Substitutions in a minibinder directed at a GIY-YIG domain-containing protein

The target was a GIY-YIG domain-containing protein from the TACK group, possibly a single domain of it.

Target sequence: MMYLDRWEPLVRLLPAKGVYALIVMIPLSLTFKAGGLKEVSLSEGLYIYVGSALGQGLLPRRVARHLSFFKKLRWHVDYLLTLRCVKVVGVVASYVHEKLECDLVRKLLLKGFKPTVRGFGSSDCRCYSHLLLSPSQEVKPTTLLVEEAIRELGAEPMSVFLENLKKTQYLKSYE

Starting binder sequence: SLKEELEEIKELVKKASSEEDDDKILDINEEILDIIAGNEELEEFIKEHGSGNQEAFDEFIEILEQQ

The two are predicted to dock like this:
Amino acid sequence: MMYLDRWEPLVRLLPAKGVYALIVMIPLSLTFKAGGLKEVSLSEGLYIYVGSALGQGLLPRRVARHLSFFKKLRWHVDYLLTLRCVKVVGVVASYVHEKLECDLVRKLLLKGFKPTVRGFGSSDCRCYSHLLLSPSQEVKPTTLLVEEAIRELGAEPMSVFLENLKKTQYLKSYE
Amino acid sequence: SLKEELEEIKELVKKASSEEDDDKILDINEEILDIIAGNEELEEFIKEHGSGNQEAFDEFIEILEQQ
């Protein structure tokens, strides 16, 4: 079907609960306010937002909310994902019964991901940030590193790639 | 017609803005996307703006009405 980021396909592709990582493309430097955080500055690159949804059936709906056209701003990541140039280009998820967000973040740091803003998505845990900068600018290598990290936690990853505008095309449309 | 589709979307966004249940807001989003399906101008808006909120939607409507 022509709409890969529609919620119906996501329900069939994602595990019913567990841990997930959004692969977020930021095509140029951004500055924005994320709720109660001070002003946030992010450089161009690929980022990972790590979250979890442990209610049965909740993970696909949570990811669908992240991708939705219209939403109320409730979480730090909502302020980032509603910026026009910011795109979610993929989702990596795994069926697990436990909250593994911080463990996954820790594994990703060991693989060369870098933390960004202190407290982003991590107000209730000891992680510095759940928004990480990838060591690669390419989606597939980034996805493979996330999948490897999930396997090292003893879980099985699955990945969904989403249609996205290329950075060059976006810049041309603004000329 | 595009005018009728825009009015439907306006009403759905208004409904979603007054809603507190995120699951119901998602259902309203699905209705909006069904209206947008098959309309190239509206589909381009989704690709350019990604996820949005009331402010992004108001901007989208203003752009379309000026065309």

All structures and binding changes described here were computational predictions, not laboratory measurements.

The first trial, p.Asn53Arg, increased predicted affinity and provided the working design. In a binder loop, Asn53 had only grazed target Phe69 and Thr82, whereas arginine packed against target Leu83. Its longer reach may have helped, although the pose also shifted, bringing binder Asn29 against target Ser68.

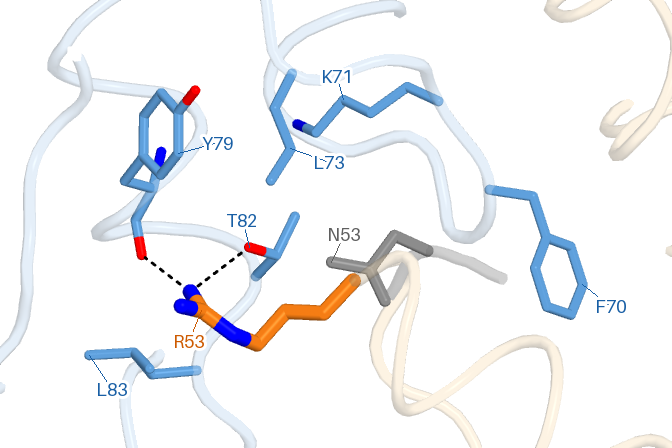
Position 53 in p.Asn53Arg near target Thr82 and Leu83, with the old side chain gray, the new one orange and target residues blue. These views use one predicted model apiece and draw its polar contacts as dashes; the text counts only contacts that most of the models share.

With p.Ser51Thr/p.Phe60Tyr, the predicted effect was negative, and the pair was dropped. Loop residue Ser51 had scarcely reached target Phe69 and Arg84, while Phe60, in helix 4, had rested on target Phe70. A hydroxyl might suit that nonpolar contact poorly, but the variant could not be placed reliably and neither substitution was tested alone.

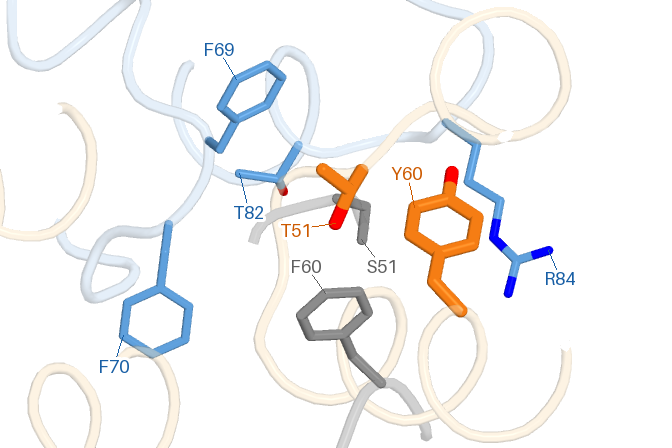
The substitutions p.Ser51Thr/p.Phe60Tyr, with target Phe69, Phe70 and Arg84.

The substitution p.Lys47Tyr was strongly disfavored by the calculation and was discarded. Lys47, in helix 3, had lain against target Leu4. A rigid ring may fit there less easily than a flexible chain, though no dependable pose emerged to confirm this.

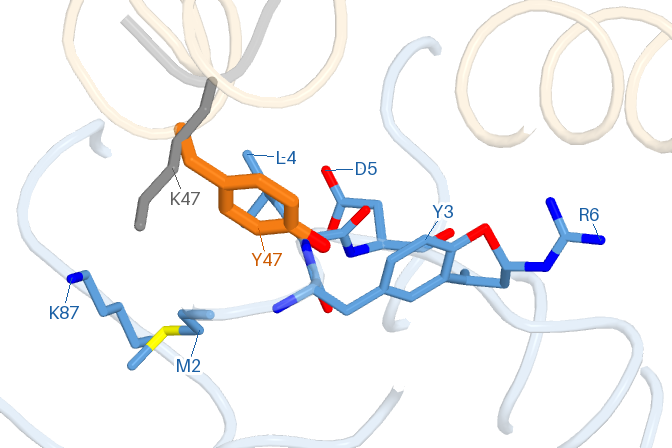
The p.Lys47Tyr variant laid onto the earlier pose, beside target Tyr3 and Leu4.

Predicted affinity fell sharply with p.Leu26Ala, so leucine was retained. From helix 2, it had packed against target Trp7, Arg61 and Ala64. The variant's placement was uncertain, but a methyl group probably could not fill the same space.

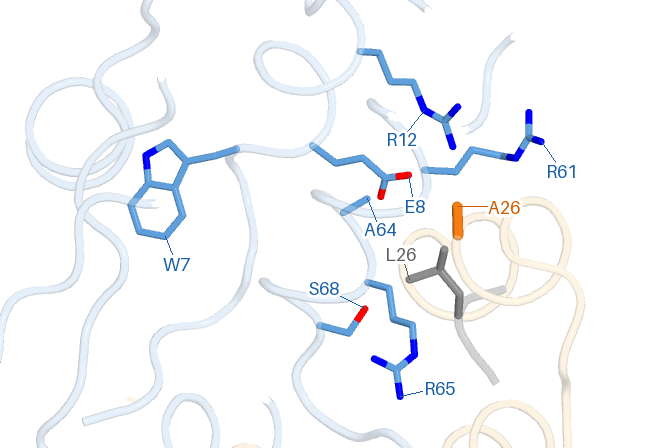
The substitution p.Leu26Ala, with target Trp7, Arg61 and Ala64.

The p.Glu55Ile variant was predicted to bind better and became the working design. Glu55, in a loop, had made no consistent contact. In a shifted pose, isoleucine packed on target Phe69 and Phe70, and its backbone hydrogen-bonded to those of target Phe69 and Lys71. Binder Gln54 also gained a bond to the backbone of target His66. A nonpolar side chain plausibly settled against the two rings and so aligned the backbones.

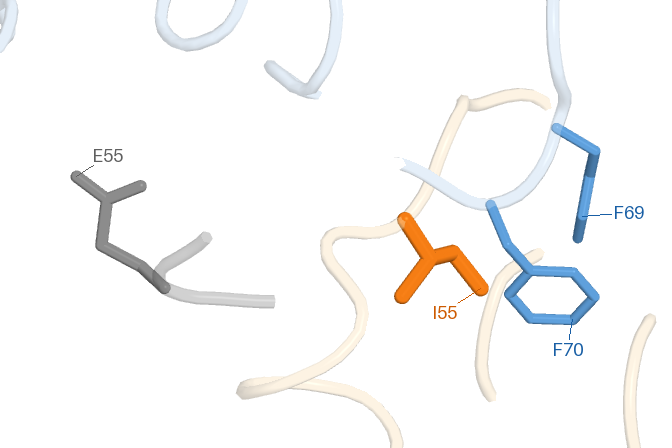
The substitution p.Glu55Ile beside target Phe69 and Phe70, with the old binder laid onto the new pose.

The calculation favored p.Glu30Tyr/p.Ile61Leu, and both were carried forward. In helix 2, Glu30 had formed a salt bridge with target Arg6; tyrosine instead packed on target Glu8, a neighbor better suited to an uncharged residue. Position 61, in helix 4, had no persistent contact in either form. New packing also appeared on target Met1, Leu4 and Arg65. Tyrosine was the more direct explanation, but its contribution was not isolated.

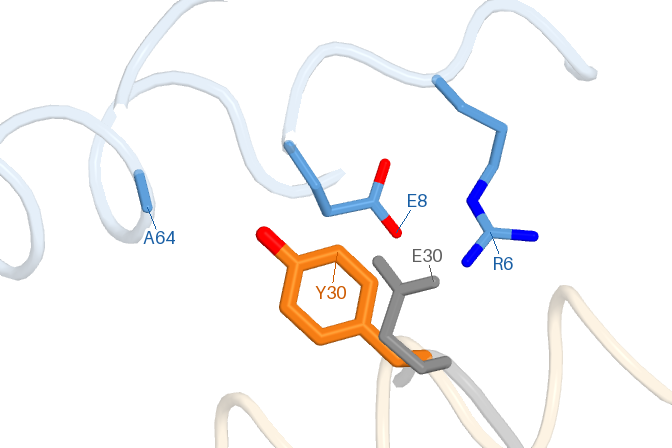
The substitution p.Glu30Tyr, with target Arg6, Glu8 and Ala64.

For p.Asp21Ser/p.Leu26Met/p.Ile55Asp, the predicted effect was strongly negative, and none was kept. Loop residue Asp21 had only brushed target Arg74, Leu26 had packed on target Ala64, and Ile55 had lain on target Phe69 and Phe70. No trustworthy pose was obtained. Returning an acid to position 55 may have undone the earlier gain, though the other substitutions could also have contributed.

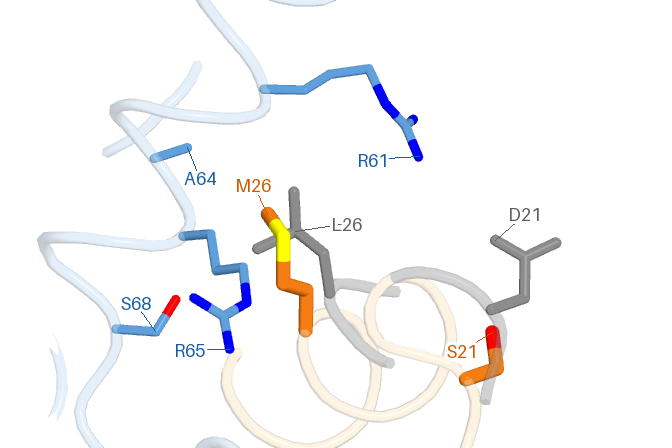
The substitutions p.Leu26Met and p.Asp21Ser, with target Arg61, Ala64 and Arg65.

The variant p.Asp23Glu/p.Gly52Leu/p.Gln54Asn was predicted to bind much worse and was set aside. Glu23, in helix 2, preserved the salt bridge to target Arg61, and Leu52 made little contact, like the glycine before it. The shorter Asn54 still bonded to target Lys71 and gained a backbone bond with Phe69, but lost the bond to His66 and the packing on Phe69, Leu81 and Thr82. The pose moved, and binder Ile36 and Ile46 lost their packing. Reduced reach at position 54 was one possible cause.

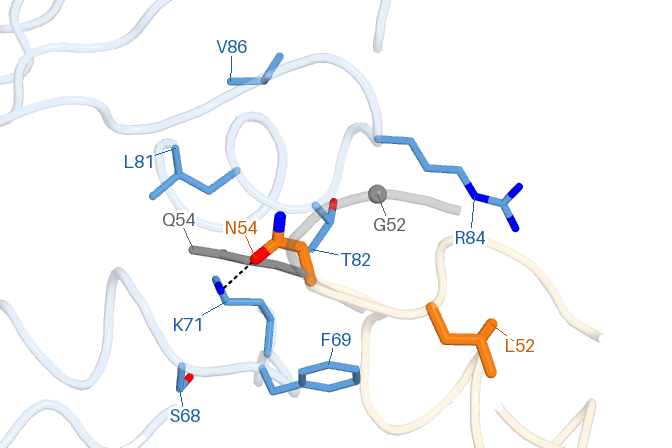
The substitutions p.Gln54Asn and p.Gly52Leu, with target Phe69, Lys71, Leu81 and Thr82.

Predicted affinity rose with p.Gly50Ile, which entered the working design. Gly50, in helix 3, had made only marginal contact with target Tyr3, whereas isoleucine packed on target Phe69, presumably covering more of that hydrophobic ring. Binder Arg53 gained a hydrogen bond to the backbone of target Thr82, while binder Glu43 left target Met1.

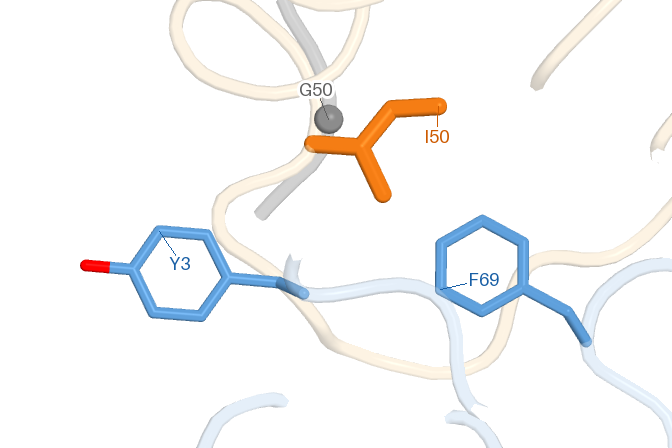
The substitution p.Gly50Ile, with target Tyr3 and Phe69.

The combination p.Ser18Asp/p.Glu20Tyr/p.Ala56Lys decreased predicted affinity and was not adopted. Position 18, in helix 1, stayed at the fringe of target Lys72, and Lys56 packed on target Leu73 as alanine had. Tyr20, however, lost the salt bridge and backbone hydrogen bond that Glu20 had made from its loop to target Arg74. That loss may have mattered, as may the packing lost elsewhere on target Ser68, Phe69 and Phe70.

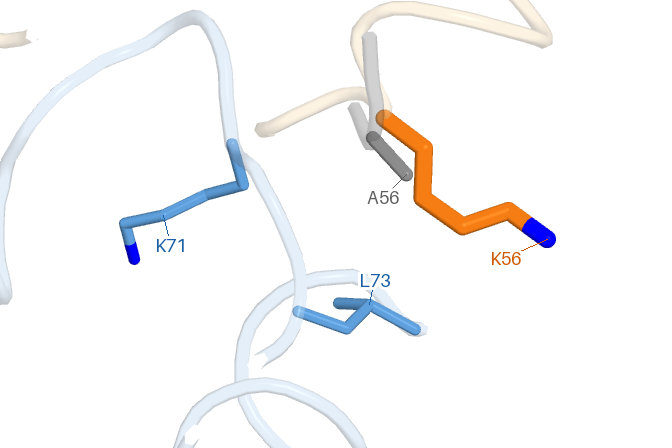
The substitution p.Ala56Lys, with target Lys71 and Leu73.

The calculation was essentially indifferent to p.Arg53His, and arginine remained. Arg53 had bonded to the backbone of target Thr82 and packed on target Arg84, despite their like charges; histidine packed on target Lys87 instead. Relief of repulsion may have offset the lost bond, and arginine itself appeared not to be essential.

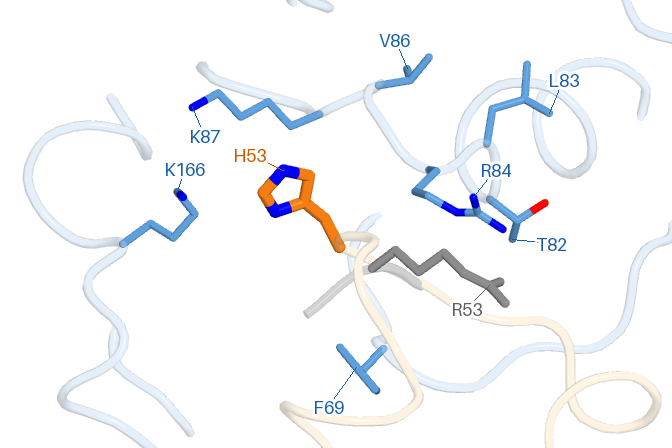
The substitution p.Arg53His, with target Thr82, Arg84 and Lys87.

A large decrease in predicted affinity followed p.Tyr30Asp/p.Phe57Asp/p.Phe60Tyr, leaving the working design unchanged. Asp30 replaced packing on target Glu8 with a nearby like charge. In helix 4, Asp57 kept the backbone bond to target Lys71 but no longer packed on it, and set a carboxylate against target Phe70. Tyr60 touched both Phe69 and Phe70 of the target, while binder Asn29 lost its bond to the Phe69 backbone. Either aspartate could have been costly, and Tyr60 had now featured in two disfavored variants.

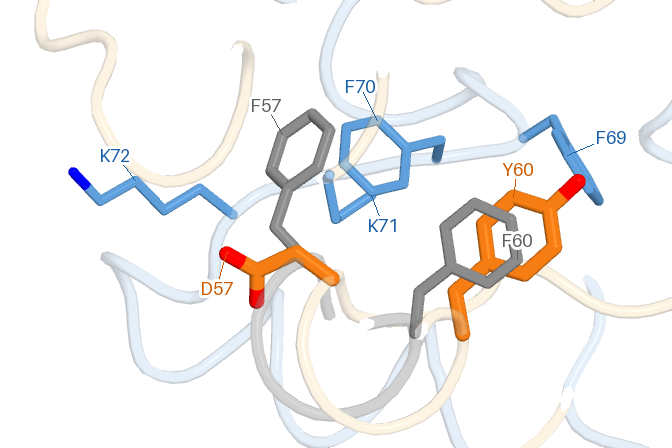
The substitutions p.Phe57Asp and p.Phe60Tyr, with target Phe69, Phe70, Lys71 and Lys72.

The trial of p.Glu19Gln/p.Ile32Tyr/p.Gln54Met gave a strongly negative predicted effect, and all three were rejected. Gln19 retained the backbone hydrogen bond to target Lys72, and Tyr32, in helix 2, extended isoleucine's packing on target Phe70 to Phe69. Met54 packed widely but could not reproduce glutamine's hydrogen bonds to target His66 and Lys71. The pose shifted, and binder Leu33 and Ile36 left target Phe70. Lost polar bonds or crowding by tyrosine might have outweighed the added contacts.

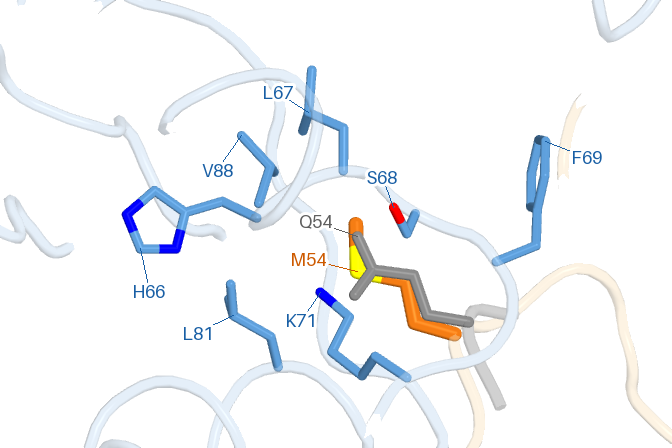
The substitution p.Gln54Met, with target His66, Phe69, Lys71 and Leu81.

With p.Phe57Trp, the binder was predicted to bind worse, so phenylalanine stayed. Tryptophan made the same contacts with target Phe70, Lys71 and Lys72. Elsewhere, binder Asn29 gained a bond to target Ser68, but binder Ile36, Ile46 and Arg53 lost contacts with target Phe70, Phe69 and Thr82, respectively. The larger ring may have nudged its neighbors out of position.

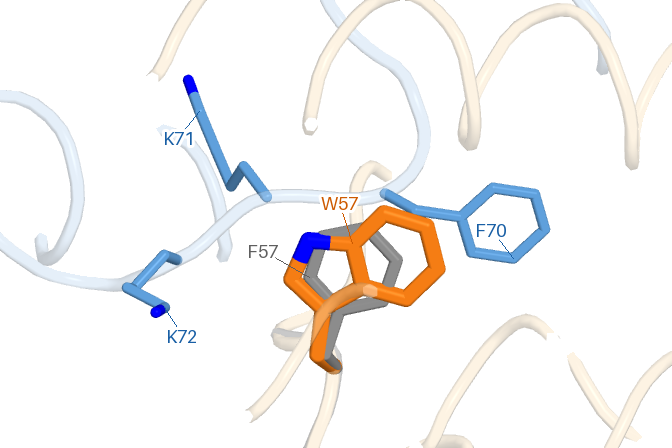
The substitution p.Phe57Trp, with target Phe70, Lys71 and Lys72.

The calculation heavily disfavored p.Asn29Leu/p.Ile32Gln/p.Ala56Leu, which was abandoned. Asn29, in helix 2, had hydrogen-bonded to the backbone of target Phe69 and Phe70, Ile32 had packed on Phe70, and Ala56 on target Leu73. Leucine's side chain cannot form such bonds, and glutamine is less suited to covering a ring, but without a credible pose these explanations remained tentative.

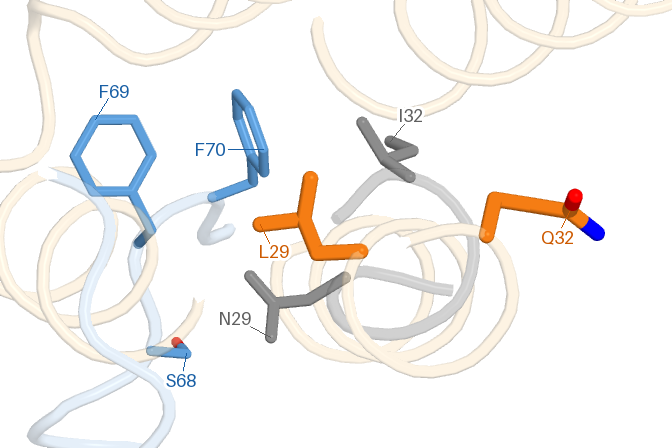
The substitutions p.Asn29Leu and p.Ile32Gln laid onto the earlier pose, with target Ser68, Phe69 and Phe70.

Predicted affinity was little changed by p.Asp22Glu, and aspartate was kept. From helix 2, either acid formed salt bridges with target Arg65 and Arg74, although with glutamate the packing on Arg74 and its hydrogen bond to the backbone of binder Glu20 were lost. Charge seemed to matter more here than length.

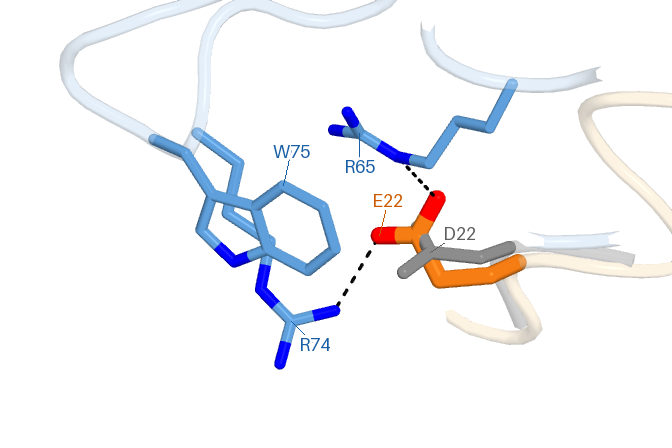
The substitution p.Asp22Glu, with target Arg65 and Arg74.

The predicted effect of p.Leu33Ala/p.Ala37Asn/p.Ser51Gly was positive, and the three were adopted. In helix 2, Leu33 had packed on target Leu4, Arg6, Phe69 and Phe70; alanine kept only Leu4. In the following loop, Asn37 packed on target Tyr3 and Leu4 and bonded to the Leu4 backbone, where alanine had made no steady contact. Gly51 lightly touched target Met2 and Phe69. Binder Asn29, Tyr30 and Gln54 gained contacts with target Asp5, Trp7 and Leu67, respectively, while binder Asp34 lost its salt bridge to target Arg6. The smaller residue at 33 may have let Asn37 approach the target's N-terminal segment, but the effects were not separable.

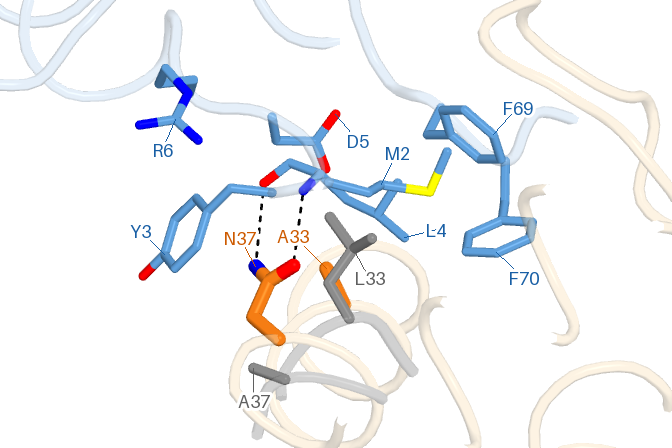
The substitutions p.Leu33Ala and p.Ala37Asn, with target Tyr3, Leu4, Arg6, Phe69 and Phe70.

This last variant, p.Glu30Tyr/p.Leu33Ala/p.Ala37Asn/p.Gly50Ile/p.Ser51Gly/p.Asn53Arg/p.Glu55Ile/p.Ile61Leu relative to the start, was the best overall. It was predicted to bind far better than the starting design, through a confidently modelled interface.

Final binder sequence: SLKEELEEIKELVKKASSEEDDDKILDINYEIADIINGNEELEEFIKEHIGGRQIAFDEFLEILEQQ

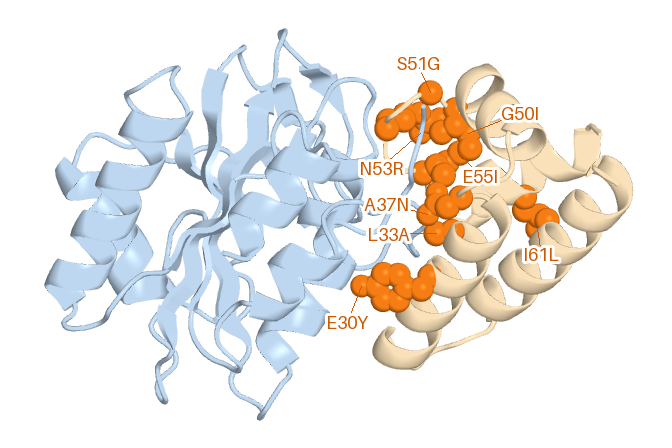
The final complex, with the target pale blue, the binder pale orange and side chains that differ from the start as orange spheres.

Overall, the predictions favored a binder that enclosed target Phe69 and Phe70 with nonpolar side chains, at positions 32, 36, 46, 50, 55, 57 and 60, while hydrogen-bonding to the adjacent target backbone through Asn29, Gln54 and the main chain of residues 55 and 57. Acids at binder positions 20, 22, 23 and 27 complemented target Arg61, Arg65, Lys72 and Arg74. Leu26 against target Ala64, Tyr30 against Trp7 and Glu8, and Ala33 with Asn37 against Leu4 completed the favored interface. Position 53 accepted arginine or histidine, and position 22 either acid.

The calculations argued against alanine at 26, tyrosine at 47, tryptophan at 57 and glutamate at 55. Less certainly, because these came in combinations, they disfavored aspartate at 30, 55 or 57, tyrosine at 20 or 60, and replacement of the amides at 29 and 54.